# Designing a minibinder against an HMA domain-containing protein

The target was an HMA (heavy-metal-associated) domain-containing protein, possibly just one domain of it.

Target sequence: MSIKANYIVTGMTCGHCEASVKEEVGEVAGVTAVEVDRANDAMTVISDESVDPAAVIAAVEEAGYEARPAGA

Starting binder, 89 residues: SKREERRLAREVRRYIRKAARYLRKLEALRNDSAEARRYKRMLRRIIRRFRIALRAMAQGDPEAAGYLQHLLRQVKKLLRAVKVFLANN

In silico complex, binder last:
Amino acid sequence: MSIKANYIVTGMTCGHCEASVKEEVGEVAGVTAVEVDRANDAMTVISDESVDPAAVIAAVEEAGYEARPAGA
Amino acid sequence: SKREERRLAREVRRYIRKAARYLRKLEALRNDSAEARRYKRMLRRIIRRFRIALRAMAQGDPEAAGYLQHLLRQVKKLLRAVKVFLANN
């Protein structure tokens, strides 16, 4: 059973950018996978339990980009 | 051009050295607070990312130079924050 949480991530202009975001967000407690679609400024965080959006946003900011929850 | 890439590589290496100096200062702090540990992690990562992207640029990756310029902007902001933190600790 997995939970998917969607985020808008702006500023990812290259494959290196995408890899940086995946690395930082993948280290957030509870995150099991990260899917990034930089063409659409989209990121999906996959986890077994609910993950605090503030922790995800902080991780994206550590990579040098900006994030917010999608549809919020 | 190769000349522009060499100039960028020199600037990147200068900032790698500066980031490493600040990392050493954080490592020397008596109190290893959570904030100090976070700054050390951020500095170690940006140095690694710089080195990876420098190799990619040398190997002809067309996206590497733009990414290095992004990392330069990021490290300049980071070093300003670390400088303030060190002044208060």

The site comprised the target's C14, G15, H16 and C17, a helical face bearing S20, E23, E24 and E27, and the stretch from E61 to Y65. All structures and outcomes here were computed, and none came from an experiment.

Each variant was compared with its parent, the best design up to that point. Mutated residues belong to the binder, and their contact partners to the target.

## 1. R38->Q, E63->Y, A64->V

Binder R38 and A64 grazed target E62 and H16, respectively, while E63 lay against C14 and hydrogen-bonded to the G15 backbone. The modelled interaction got weaker. No reliable pose emerged, so the responsible mutation was unclear.

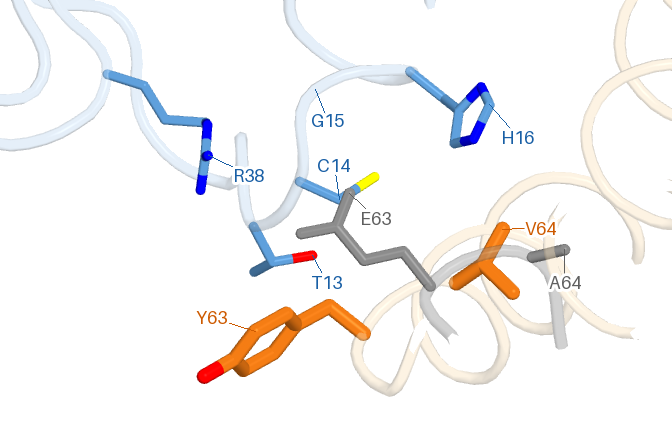
E63->Y and A64->V near target C14, G15 and H16, with old side chains gray, new ones orange and target residues blue. Each close-up shows one of several predicted models, with close polar atoms joined by dashes; the text goes by what most predictions agree on, which may be fewer bonds.

## 2. R38->K

Binder R38, in helix 2, only brushed target E62. The prediction was essentially unchanged, and the parent stayed. Lysine brushed E62 too, suggesting that either positive side chain suited this marginal contact.

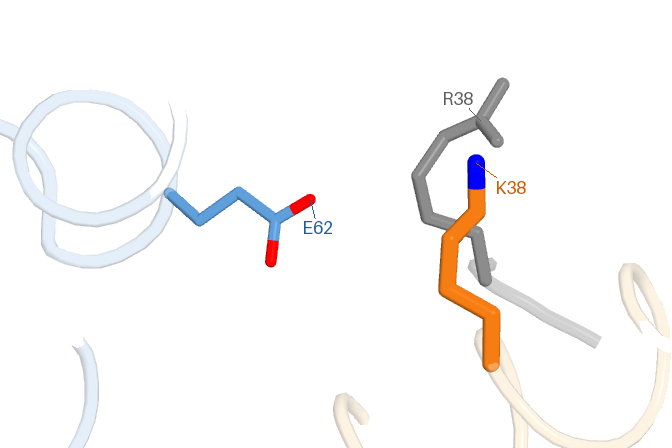
R38->K beside target E62.

## 3. R48->E, E63->S

Binder R48 formed a salt bridge with target E23, and E63 held C14 and G15. A predicted loss followed. The binder could not be placed confidently; glutamate may have repelled E23, or serine may have been too short to reach G15.

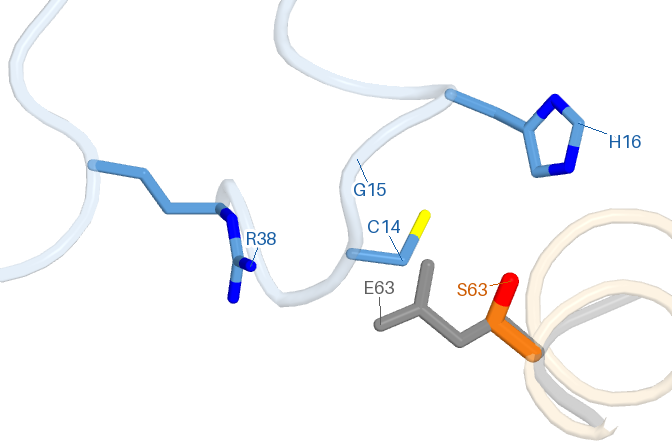
E63->S near target C14, G15 and H16.

## 4. E27->I, Y67->F, Q74->F

Binder E27, in helix 1, had no stable partner. In helix 3, Y67 rested on target C14, H16 and C17 and hydrogen-bonded to S20, while Q74 bonded to the E62 backbone. This variant gave a predicted gain and became the parent.

F67 kept the packing without the hydrogen bond, F74 covered target E62, A63 and G64, and I27 made no steady contact. Binder R49 now bonded to S20, H70 bonded to the G64 backbone, and R38 packed against E62. A ring lying over small alanine and glycine residues plausibly buried more surface, though no mutation was isolated.

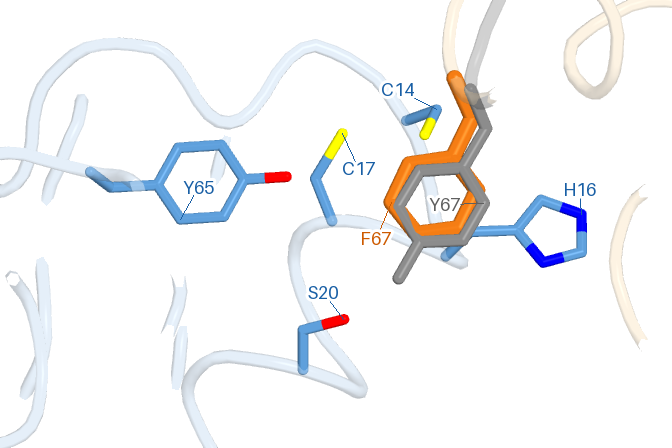
Y67->F among target C14, H16, C17 and S20.

## 5. R45->Y, D61->K, F67->M

Binder R45 bridged target E24 and E27, the loop residue D61 hydrogen-bonded to H16, and F67 covered C14, H16 and C17. The predicted loss was large, leaving no dependable pose. Removing a positive charge, reversing a negative one and giving up a ring could each have contributed.

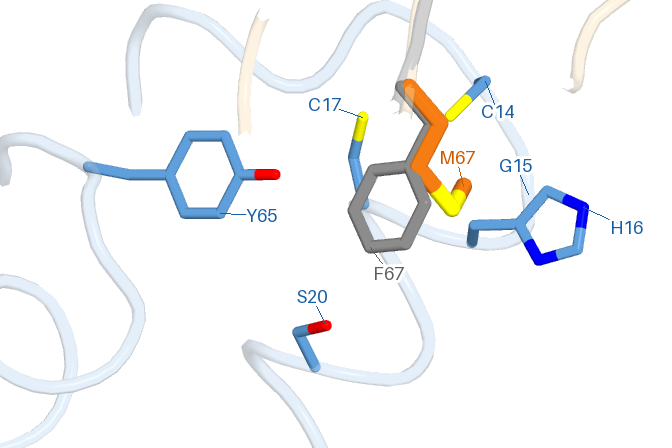
F67->M, overlaid on the parent's pose, near target C14, H16 and C17.

## 6. D61->W, H70->Y

Binder D61 bonded to target H16, while H70 lay against Y65 and bonded to both it and the G64 backbone. The modelled interaction became much weaker. The pose was uncertain, but tryptophan could not have accepted a hydrogen bond as aspartate can, and both replacements added bulk.

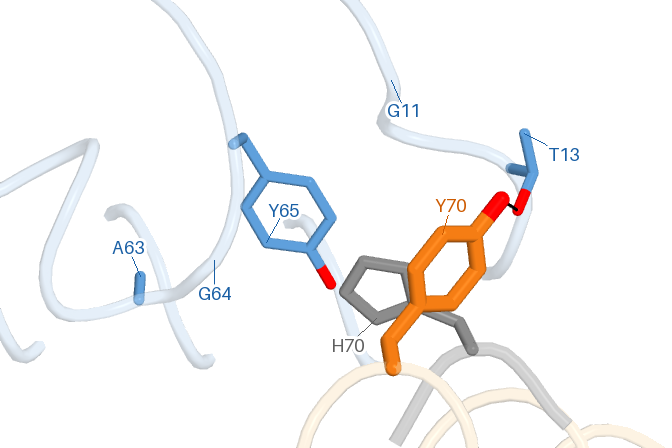
H70->Y near target A63, G64 and Y65.

## 7. R38->Y, R48->E, A64->M, F74->H

Binder R38 leaned on target E62, R48 paired with E23, and F74 covered E62 to G64; A64 had no regular partner. Together the mutations brought a large predicted loss. With no trustworthy pose, one possible cause was the reduced positive charge facing an acidic site.

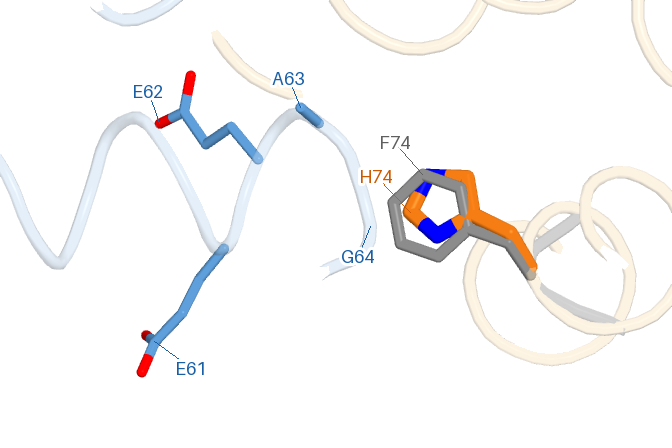
F74->H, overlaid on the parent's pose, near target E62, A63 and G64.

## 8. R48->K, R49->Y, D61->E

Binder R48 bridged target E23, R49 bridged E23 and E24 and bonded to S20, and D61 bonded to H16. Predicted binding weakened sharply, and no clear pose remained. Tyrosine could not reproduce R49's salt bridges, although the two charge-preserving mutations also changed reach and may have mattered.

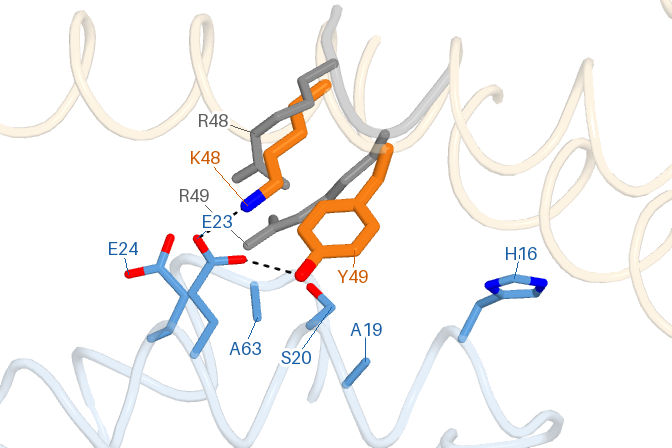
R49->Y and R48->K near target S20, E23 and E24.

## 9. A56->L, E63->K

Binder A56 grazed target H16. E63 contacted C14 and G15 and, in this parent, formed a salt bridge with the target's own R38. The result was a large predicted loss without a settled pose. Lysine may have repelled that arginine, or leucine may have crowded H16.

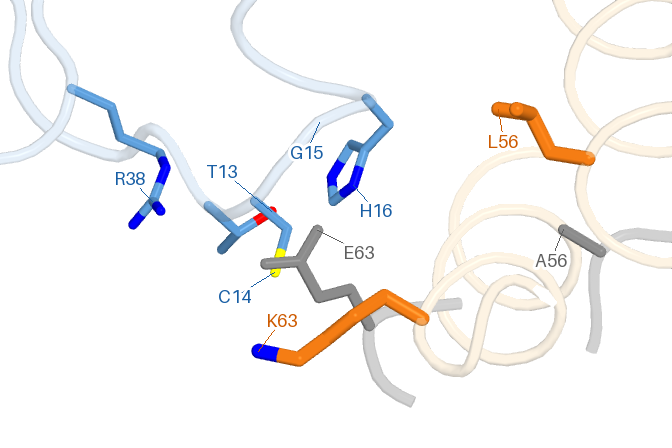
E63->K and A56->L near target C14, G15, H16 and R38.

## 10. R41->P

Binder R41 reached from helix 2 to form a salt bridge with target E62. This single mutation made the modelled interaction far weaker, with no credible pose. Proline removes the charge and also tends to break helices, so the loss could not be assigned to the bridge alone.

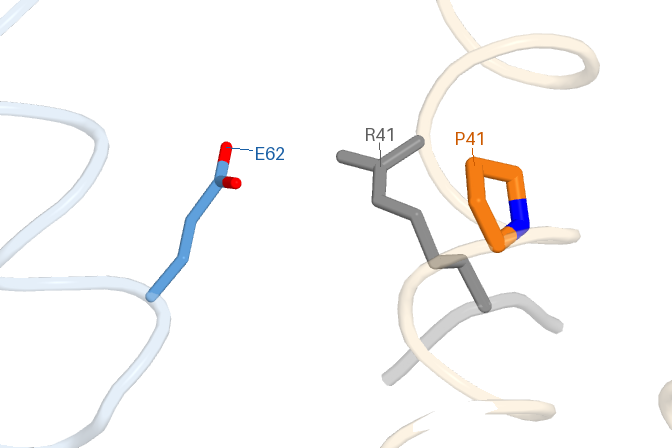
R41->P beside target E62.

## 11. R45->Q, R48->K, D61->N, F74->N

Binder R45 and R48 bridged target E24, E27 and E23 between them, D61 bonded to H16, and F74 covered E62 to G64. A large predicted loss resulted, and the binder's placement was unresolved. Neutral glutamine probably held the glutamates poorly, and asparagine offered less packing surface than F74, but neither was tested alone.

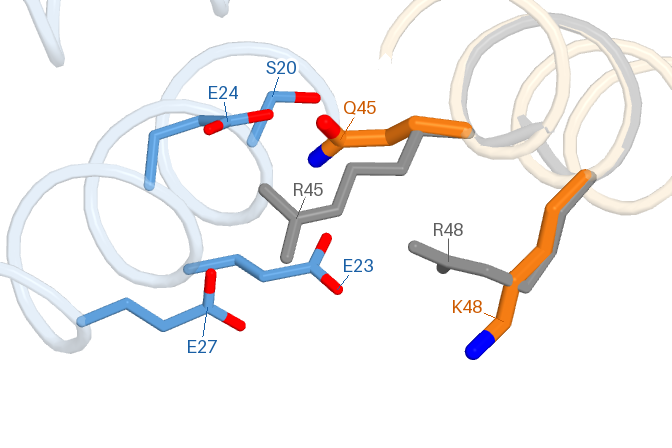
R45->Q and R48->K, overlaid on the parent's pose, near target E23, E24 and E27.

## 12. R48->E, F67->Y, H70->F, F74->H

Binder R48 paired with target E23, F67 sat on C14, H16 and C17, H70 bonded to G64 and Y65, and F74 covered E62 to G64. The modelled interaction weakened.

Y67 kept the packing, F70 lay against target G64 and Y65, and H74 touched A63 and G64 while bonding to the E62 backbone. E48 had no steady partner, and binder R49 lost its bond to S20. With the rings still engaged, charge reversal opposite E23 was a plausible cause, consistent with variants 3 and 7.

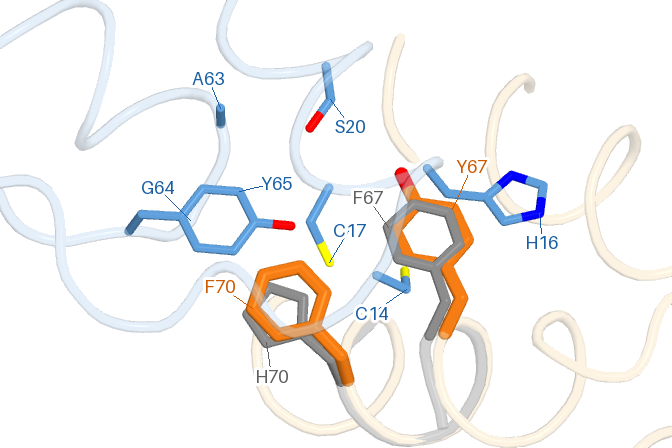
F67->Y and H70->F near target C14, H16, C17, G64 and Y65.

## 13. R45->K, A64->H

Binder R45 lay along target E24 and bridged it and E27, whereas A64 had no lasting contact. The pair produced a large predicted loss and no convincing pose. Lysine may have lacked arginine's ability to span two carboxylates, or histidine may have been too bulky at 64.

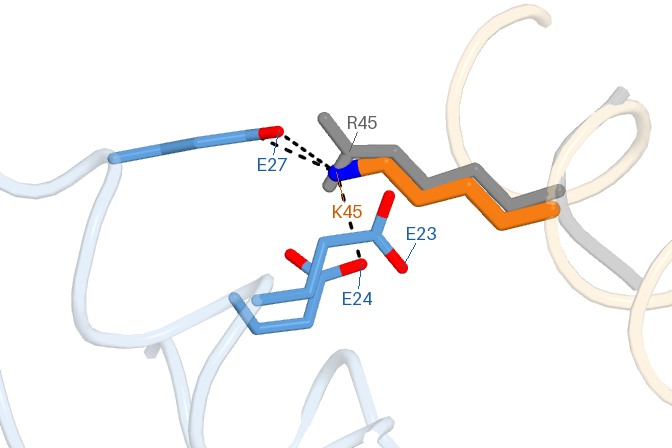
R45->K near target E23, E24 and E27.

## 14. I52->R

Binder I52, in helix 2, had no steady contact with the target. The modelled interaction got stronger, and the mutation was carried forward. R52 had no steady contact either, so contacts did not explain the gain; extra positive charge near target E23 may have helped.

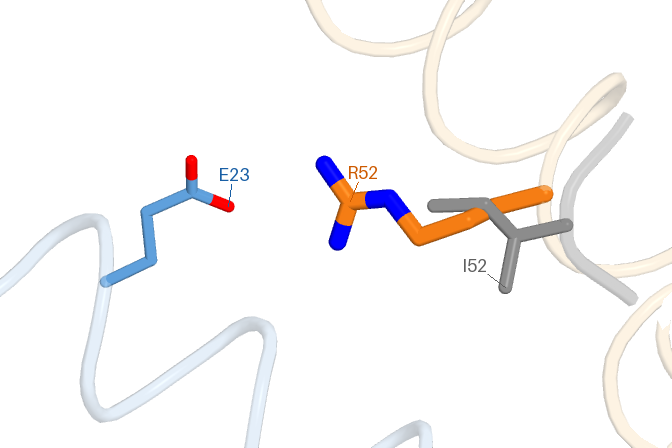
I52->R near target E23.

## 15. R38->K, H70->F

Binder R38 rested on target E62, and H70 packed against Y65, bonding to it and to G64. A predicted gain made this the new parent.

K38 stayed on target E62, and F70 packed against G64 and Y65 without hydrogen bonds. New salt bridges joined binder R45 to E62 and R52 to E23. Since R38->K had been neutral in an earlier parent, nonpolar packing by F70 was the likelier contributor, though it was not isolated.

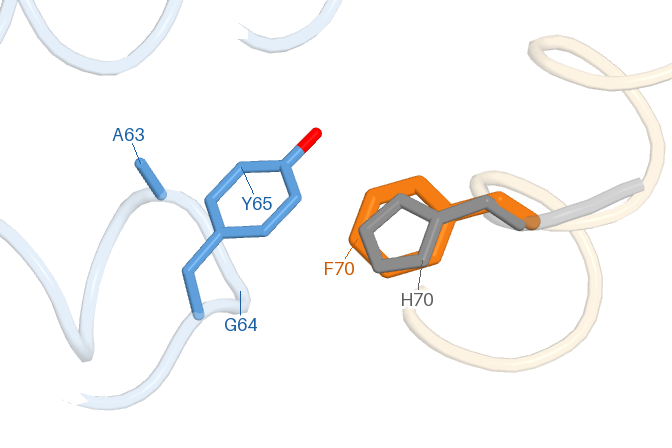
H70->F beside target A63, G64 and Y65.

## 16. K38->R, F70->H, F74->M

Binder K38 touched target E62, F70 lay on G64 and Y65, and F74 spanned E62 to G64. The predicted loss was large.

R38 bridged target E62, and H70 bonded to Y65 and the A63 backbone. However, M74 reached only A63 and G64, and binder R41 and M42 both lost contact with E62. The sequence differed from variant 14 only by F74->M, and the loss exceeded the gain being undone, suggesting that methionine replaced the ring poorly.

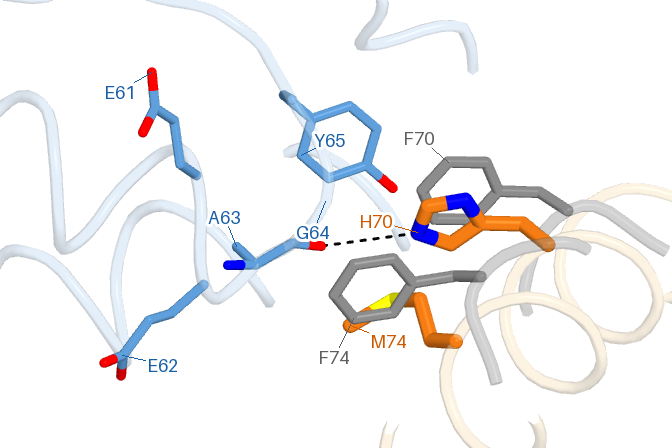
F70->H and F74->M near target E62, A63, G64 and Y65.

## 17. E4->A, K18->I, I46->V, L78->I

None of these binder residues, spread over all three helices, contacted the target consistently. The variant showed a predicted gain, and all four mutations were kept. The replacements made no steady contacts either, leaving the gain unexplained; an effect on the binder's own fold was possible.

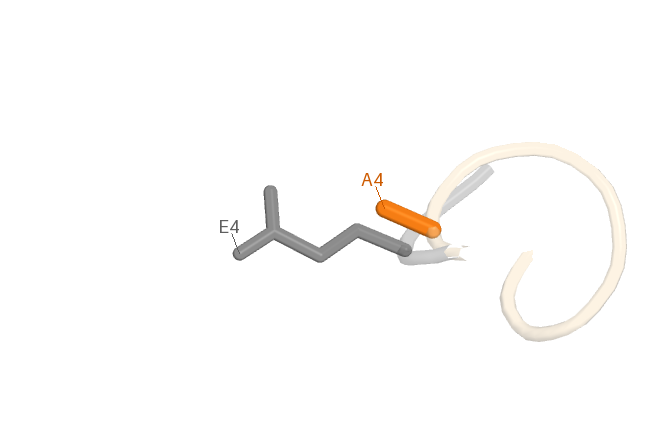
E4->A, with no target residue close enough to be drawn.

## 18. K38->A, R45->S, E63->M, A64->G

Binder K38 touched target E62, R45 bridged E24, E27 and E62, E63 held C14 and G15, and A64 grazed H16. The modelled interaction grew far weaker, and the pose became uncertain. Serine could not replace three salt bridges, while glycine may have loosened helix 3.

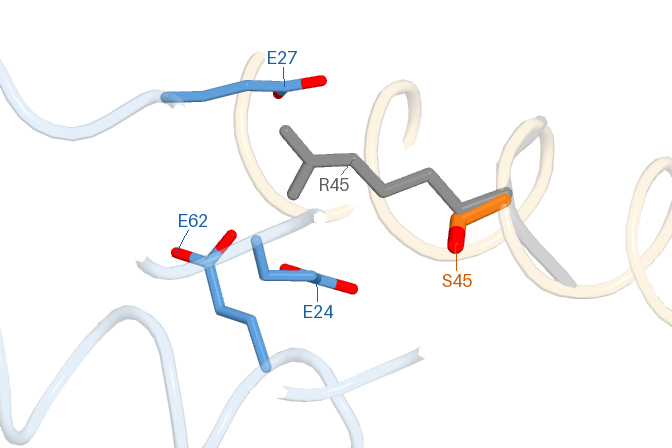
R45->S, overlaid on the parent's pose, near target E24, E27 and E62.

## The final design

Variant 17 was the best overall, combining the mutations of variants 4, 14, 15 and 17. Its modelled interaction was far stronger than the starting design's, with a confidently predicted interface.

Final sequence: SKRAERRLAREVRRYIRIAARYLRKLIALRNDSAEARKYKRMLRRVIRRFRRALRAMAQGDPEAAGFLQFLLRFVKKILRAVKVFLANN

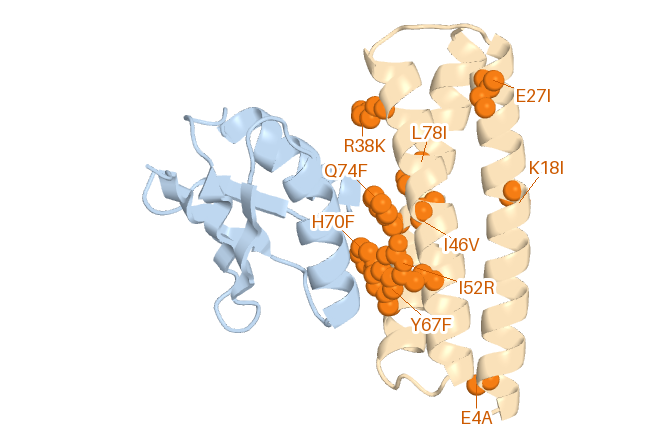
The final complex, with the target pale blue, the binder pale orange and side chains that differ from the start as orange spheres.

## What this target wants

The predictions favored a positive helix 2 facing the target's glutamates: R41 on E62, R45 across E24, E27 and E62, R48 and R52 on E23, and R49 on S20, E23 and E24. Binder K38 and M42 packed against E62, and position 38 tolerated lysine or arginine.

On helix 3, they favored phenylalanine at 67 over target C14, H16 and C17, at 70 over G64 and Y65, and at 74 over E62 to G64. Acidic D61 and E63 supplied hydrogen bonds to target H16 and the G15 backbone.

The predictions argued against proline at 41, negative charge at 48 and giving up F74. Every variant that replaced binder R45, R49, D61, E63 or A64 also lost ground. Those mutations always came with others, so keeping these residues was the cautious choice, although their individual importance remained uncertain.